The surface that this nanobody covers on small nuclear ribonucleoprotein E is a largely hydrophobic patch, formed by a helix and neighbouring strands and bordered by charged loop residues. All structures and binding outcomes described here are computational predictions, and none comes from an assay.

Target sequence: MSSKVQRIMVQPITLIFRYLQQRSPVQIWLYEQLDTRIEGQIIGFDEFMNLVLDNAAEVNTKKGTRKEVGRILLKGDNITLIQSASGSMS

Starting nanobody: EVQLVESGGGLVQPGGSLTLSCAASGFTFSSNSMAWYRQAPGKKRELVAYIFRSGSTLYMKSVKGRFTISRDNAKNSVYLQMNSLRAEDTAVYYCAAGVISEPKFYWGQGTLVTVSS

A model of the two together, with the target as the first chain:
């Protein structure tokens, strides 16, 4: 089965460190879940881009719904893109 | 059950050096990233340095070249060597760990560093 056009972004580890430093809320795009984003603040990470997110929420962009999920682990294998939530709040 | 205990804080003159230590227990230390944070009076807590389980390190811009984070997996300890200290480095310094497998984030009690003449 051919994949949909998907963009897997290799985020430099220094960008993740900057988000952690700035305590900036981020929006995270998930692999194979194009309608769902995770928003939250990165409070920990490892060199494999596994992230501990605080104040996290699941955002369904198709339904326009938001569900608070608290503090979660997000496995690096599921991440397509990380961006500032302020830039994605249009 | 997770404990992070910082030590080594104190009063030091500008240009001086200190070494902070953090003893960790209650989790698999060698499998986790460790960090040092600091909080100056009236300021938000900020990330100073980060060390991966591999030993690779990252630093905030204002301390790069002056501070060195290191770890000793045999002693379950993380260290922060602080050189060329400045008044703006005055803060309570906290050891931190994100235990990925739980997931949880843990802080120590903090150790005060005062840089003053």
């Amino acid at each position: 089965m051919s994949s949909k056009v998907q963009r897997i972004m290799v985020q430099p580890i220094t960008l993740i460190f900057r988000y952690l430093q700035q305590r900036s809320p981020v929006q995270i795009w998930l692999y194979e879940q194009l309608d769902t984003r995770i928003e939250g603040q990165i409070i920990g990470f490892d060199e494999f881009m596994n992230l501990v997110l605080d104040n996290a929420a699941e955002v369904n962009t198709k339904k326009g719904t938001r569900k608070e999920v608290g503090r979660i682990l997000l496995k690096g294998d599921n991440i397509t893109l990380i961006q500032s939530a302020s830039g994605s709040m249009s | 059950e997770v404990q992070l205990v910082e030590s080594g804080g104190g009063l030091v003159q500008p240009g001086g050096s200190l070494t902070l230590s953090c003893a960790a227990s209650g989790f698999t230390f060698s499998s986790n990233s460790m960090a040092w944070y600091r909080q100056a009076p009236g300021k938000k807590r900020e990330l100073v340095a980060y060390i991966f389980r591999s030993g690779s390190t990252l630093y905030m811009k204002s301390v790069k070249g002056r501070f060195t984070i290191s770890r000793d997996n045999a002693k379950n300890s993380v260290y922060l060597q602080m050189n060329s200290l400045r008044a703006e480095d005055t803060a309570v310094y906290y050891c931190a760990a994100g235990v990925i497998s739980e997931p949880k984030f843990y802080w120590g009690q903090g150790t005060l560093v005062t840089v003053s003449s």

Residues are numbered sequentially along each chain, not by an antibody convention. At the outset, the binder's CDR2 and framework Leu47 cover the target helix, CDR2 also reaches target Phe45, and CDR3 lies across the strands. Each round mutates the template, which is the best design so far and initially the starting nanobody.

Round 1 introduces Ser54Asn in CDR2, where the serine only grazes target Glu47. Compared with the template, the variant is predicted to be the weaker binder. It cannot be placed reliably on the target, so no contacts explain the loss.

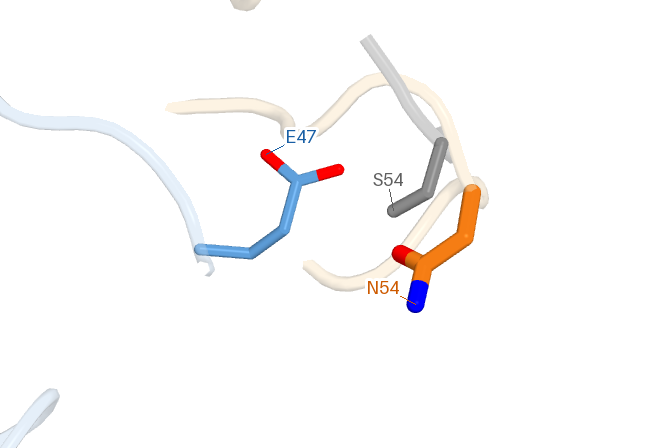
Ser54Asn, with the old side chain in gray, the new one in orange and target Glu47 in blue. In every panel, a dashed line is a polar contact in that particular model; only those that persist from model to model count as bonds in the text.

Round 2 tests Leu58Ile, at a CDR2 leucine that rests on Phe17 of the target helix. The mutation reduces predicted binding. No dependable pose emerges, but moving the branch closer to the backbone may spoil the fit against the ring.

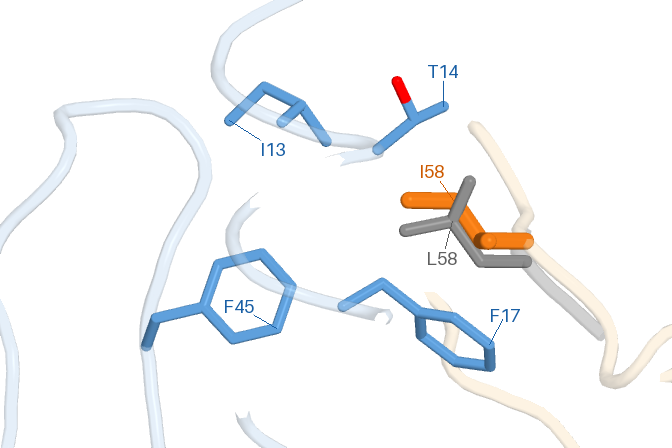
Leu58Ile with target Ile13, Thr14, Phe17 and Phe45.

Round 3 makes Arg53Leu in CDR2, replacing an arginine in marginal contact with target Glu47 and Phe48. Computed binding strength shrinks. The leucine's placement is uncertain, although losing a positive charge near the glutamate is a plausible cost.

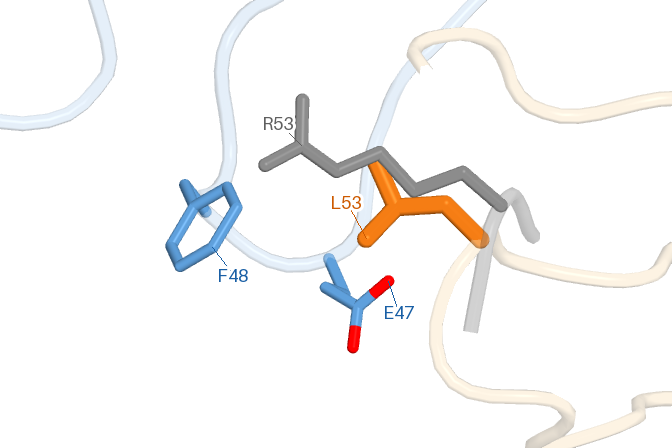
Arg53Leu beside target Glu47 and Phe48.

Round 4 turns to CDR3 with Ile100Val, where the isoleucine lies against target Leu73. The mutation is predicted to weaken binding. The complex is not modelled with confidence; valine, one carbon smaller, may reach this hydrophobic partner less well.

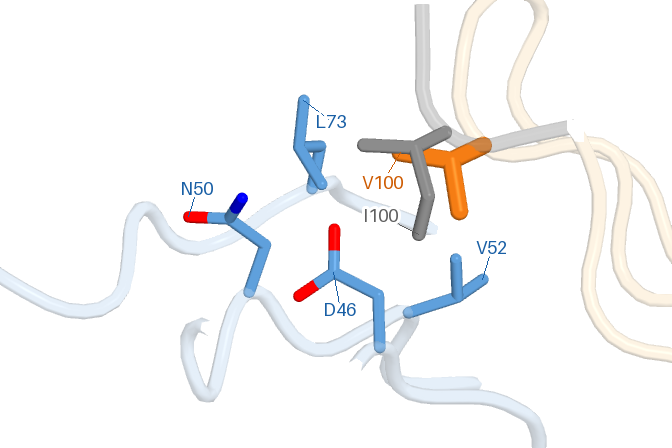
Ile100Val with target Asp46, Asn50, Val52 and Leu73.

Round 5 applies Arg53Ile to the arginine that skims target Glu47 and Phe48. With isoleucine installed, the nanobody is expected to be an inferior binder. It has no reliable pose, but as with leucine, a purely hydrocarbon side chain may be ill suited to an acidic neighbour.

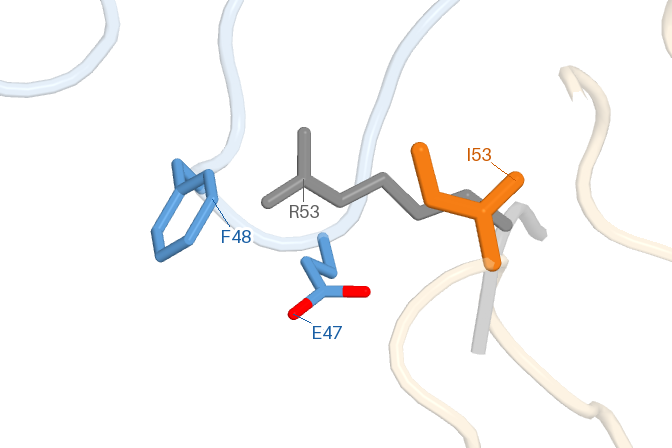
Arg53Ile beside target Glu47 and Phe48.

Round 6 introduces Phe52His in CDR2, where the phenyl ring sits against target Ile13, Phe45, Asp46 and Glu47. The predicted advantage goes to the template. The new contacts cannot be assigned, but a smaller, more polar ring probably matches the hydrophobic part of this site poorly.

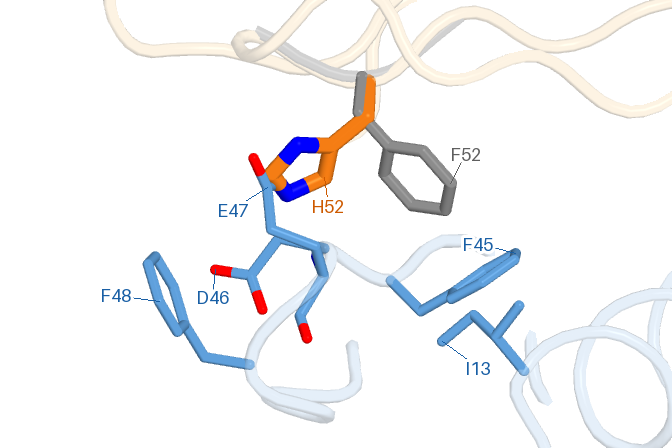
Phe52His laid onto the template's pose, with target Ile13, Phe45, Asp46, Glu47 and Phe48.

Round 7 tests Ser33Pro in CDR1, where the serine hydrogen-bonds to the backbone of target Phe45. The variant is modelled as the stronger binder and becomes the template. Proline only brushes Phe45, and binder Ile100 loses its contact with target Leu73, so the contacts do not account for the gain. Proline may instead restrict the local backbone to a useful shape.

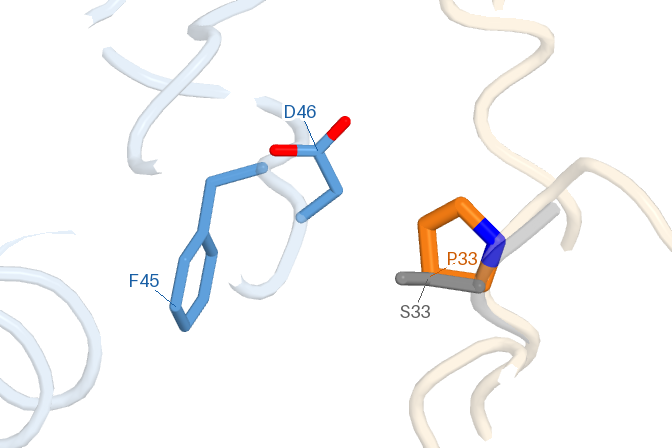
Ser33Pro with target Phe45 and Asp46.

Round 8 makes Leu58Tyr, at the leucine lying against target Phe17. In this binder, the mutation sharply reduces predicted binding. No trustworthy pose results, and the bulky phenol may be too large for the space beside the helix.

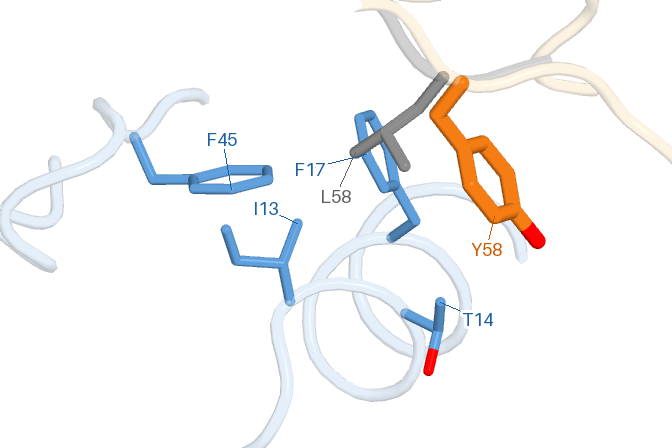
Leu58Tyr with target Ile13, Thr14, Phe17 and Phe45.

Round 9 introduces Tyr50Leu in CDR2. The tyrosine contacts target Phe17, Leu20 and Phe45 and hydrogen-bonds to the Phe45 backbone. Computed binding strength falls steeply. The variant's placement is unresolved, but leucine has neither ring nor hydroxyl, so it probably gives up both aromatic packing and the hydrogen bond.

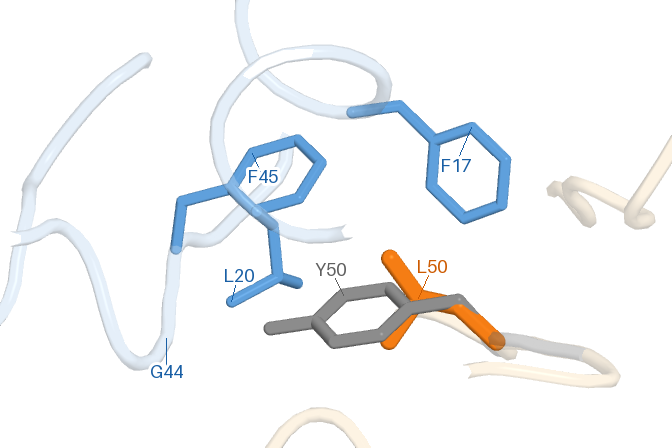
Tyr50Leu laid onto the template's pose, with target Phe17, Leu20, Gly44 and Phe45.

Round 10 tests Arg53Tyr, with the arginine now making only a glancing contact with target Glu47. The mutation weakens modelled binding. Tyrosine does settle against target Phe48, but that packing apparently fails to repay the lost charge.

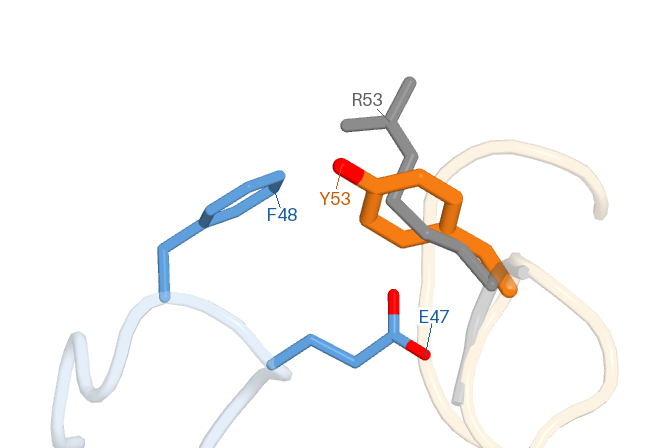
Arg53Tyr beside target Glu47 and Phe48.

Round 11 repeats Leu58Ile on the Pro33 template, where the leucine still meets target Phe17. With this mutation installed, the nanobody is predicted to be an inferior binder. Its pose is again uncertain, and the repeated loss suggests that leucine's shape matters beyond its hydrophobicity.

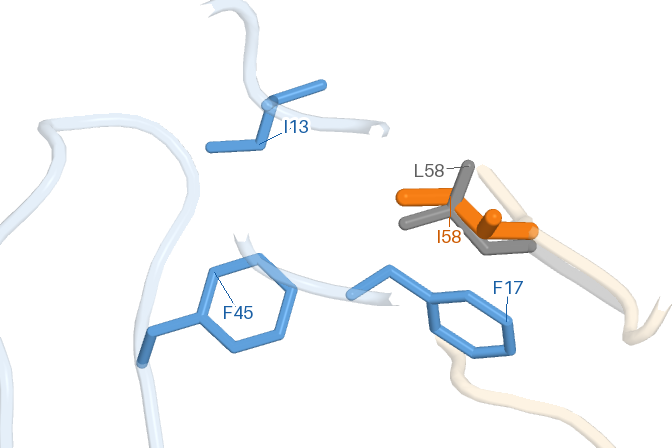
Leu58Ile with target Ile13, Phe17 and Phe45.

Round 12 makes Tyr59Phe, at a CDR2 tyrosine that lightly touches target Phe17. Predicted binding is about tied, and the template is retained. Phenylalanine makes the same faint contact, suggesting that the hydroxyl contributes little.

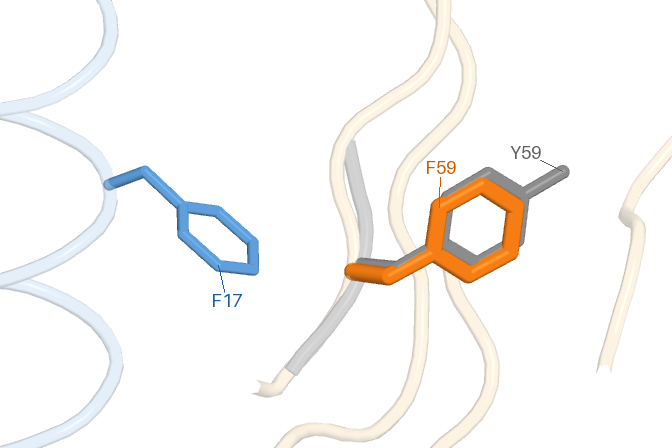
Tyr59Phe near target Phe17.

Round 13 introduces Phe105Leu in CDR3, where the ring leans on target Ile43. The variant is computed to be the stronger binder, and Leu105 is carried forward with Pro33. Leucine keeps the Ile43 contact, while binder Arg45 gains a backbone hydrogen bond with target Arg23. Binder Lys104 also approaches target Arg71, a potentially repulsive pairing. The smaller side chain may let the nanobody seat itself better overall.

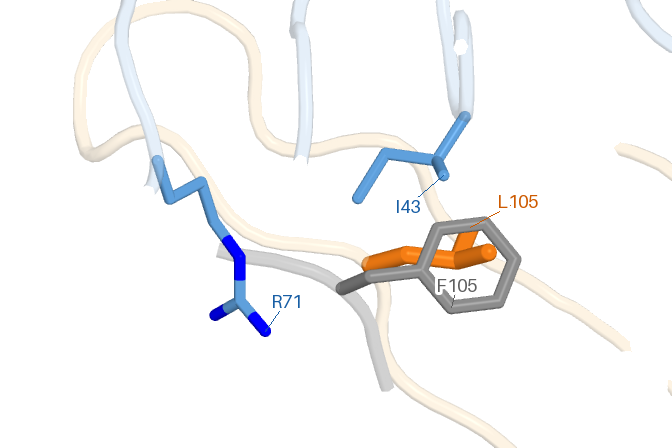
Phe105Leu with target Ile43 and Arg71.

Round 14 tests Arg53Thr on this template, in which the arginine lies against target Glu47. The mutation reduces predicted binding. Threonine finds no lasting partner on the target, and the loss comes even though binder Lys104 is no longer close to target Arg71. Every replacement tried for Arg53 removes its charge, which supports an electrostatic explanation.

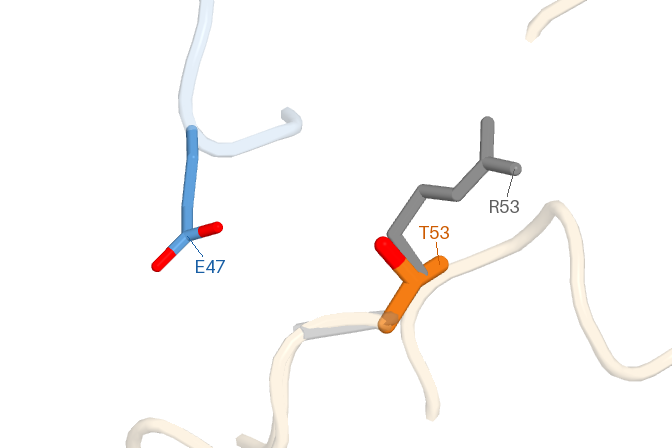
Arg53Thr beside target Glu47.

Round 15 makes Gly98Ile, at a CDR3 glycine with no consistent target contact. Predicted binding strength grows markedly, and Ile98 joins the template. The new side chain covers target Gly44, probably filling space left where two glycines faced the interface. Binder Pro33 now meets target Asp46, while binder Arg53 loses its packing against target Glu47 and binder Lys104 leaves the vicinity of target Arg71. Relief of that repulsion may also help.

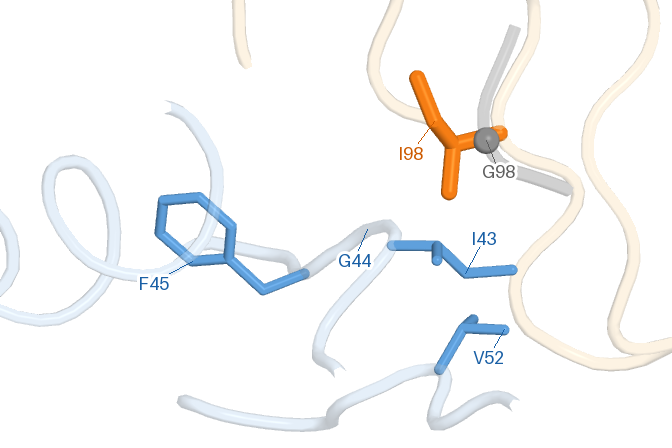
Gly98Ile with target Ile43, Gly44, Phe45 and Val52.

Round 16 applies Ile98Leu to the isoleucine over target Gly44. The mutation has essentially no effect on modelled binding, so Ile98 stays. Leucine reaches target Phe45 and Val52 as well as Gly44, and binder Ile100 trades target Phe45 for Asp46. The wider contact brings no evident benefit, perhaps because either isomer fills the space adequately.

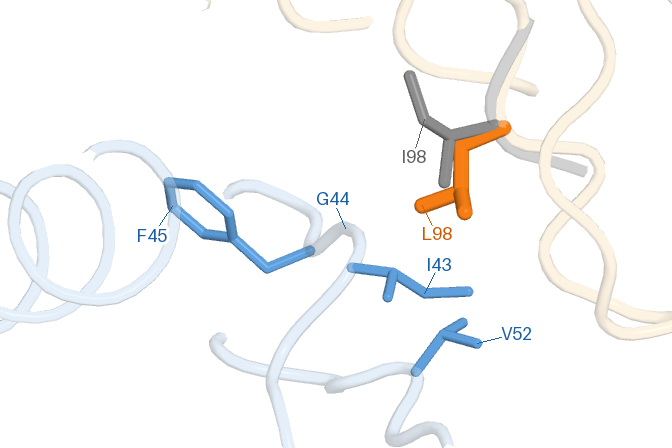
Ile98Leu with target Ile43, Gly44, Phe45 and Val52.

Round 17 introduces Phe52Tyr, at the ring nestled among target Ile13, Phe45, Asp46 and Glu47. With tyrosine installed, the nanobody is expected to be a far inferior binder. The ring loses Ile13 but keeps its other partners. Binder Leu58 gains target Phe45, yet binder Pro33 parts from target Asp46 and binder Ser54 loses its hydrogen bonds to target Glu47. Accommodating the hydroxyl appears to displace the ring and disturb its neighbours.

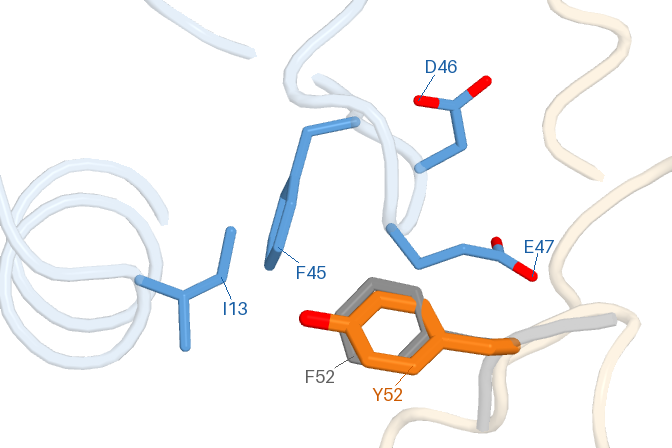
Phe52Tyr with target Ile13, Phe45, Asp46 and Glu47.

Round 18 tests Tyr59Met, where the tyrosine still only grazes target Phe17. The predicted result is roughly a tie, and Tyr59 is kept. Methionine is just as peripheral, which suggests that this position does not need a ring.

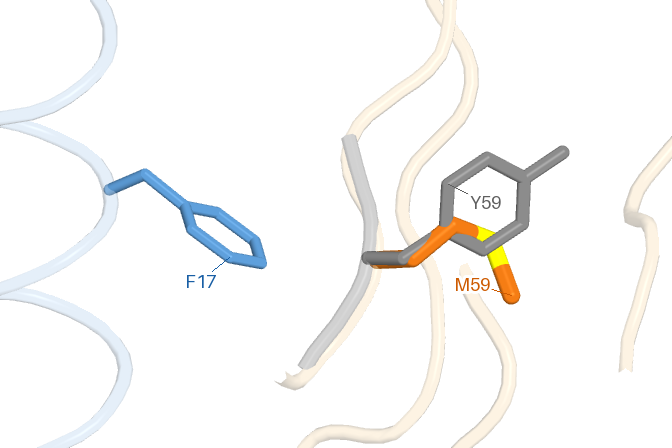
Tyr59Met near target Phe17.

The best design overall is Ser33Pro/Gly98Ile/Phe105Leu, which has a confidently modelled interface and is predicted to bind far better than the starting nanobody.

Final sequence: EVQLVESGGGLVQPGGSLTLSCAASGFTFSSNPMAWYRQAPGKKRELVAYIFRSGSTLYMKSVKGRFTISRDNAKNSVYLQMNSLRAEDTAVYYCAAIVISEPKLYWGQGTLVTVSS

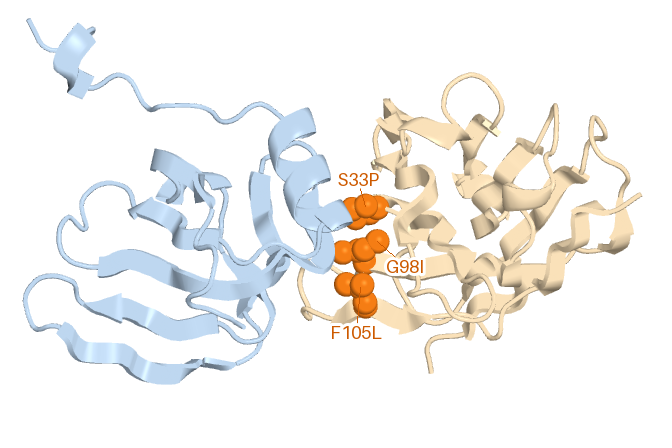
The final complex, with the target in pale blue, the binder in pale orange and the Ser33Pro/Gly98Ile/Phe105Leu side chains as orange spheres.

Against this target, the predictions favor a closely fitted CDR2 core over target Ile13, Phe17, Leu20 and Phe45. Binder Tyr50 supplies a ring and a hydrogen bond to the target backbone, Phe52 a nonpolar ring, and Leu58 a suitably shaped aliphatic side chain. Framework Leu47 also covers the helix, though it is untested. At the acidic edge around target Glu47, the preferred binder residues are a positively charged Arg53 and a small, hydrogen-bonding Ser54.

Over the strands, the predictions favor aliphatic CDR3 residues: isoleucine or leucine at 98 to cover target Gly44, isoleucine rather than valine at 100 against target Phe45 and Leu73, and leucine rather than phenylalanine at 105 against target Ile43. Binder Pro103, also untested, lies on target Val52, Ile72 and Leu73. Elsewhere in the binder, proline is preferred to serine at 33, while position 59 tolerates phenylalanine or methionine. The changes to avoid are a more polar ring at 52, leucine in place of tyrosine at 50, a β-branched or aromatic residue at 58, asparagine at 54, and loss of the charge at 53.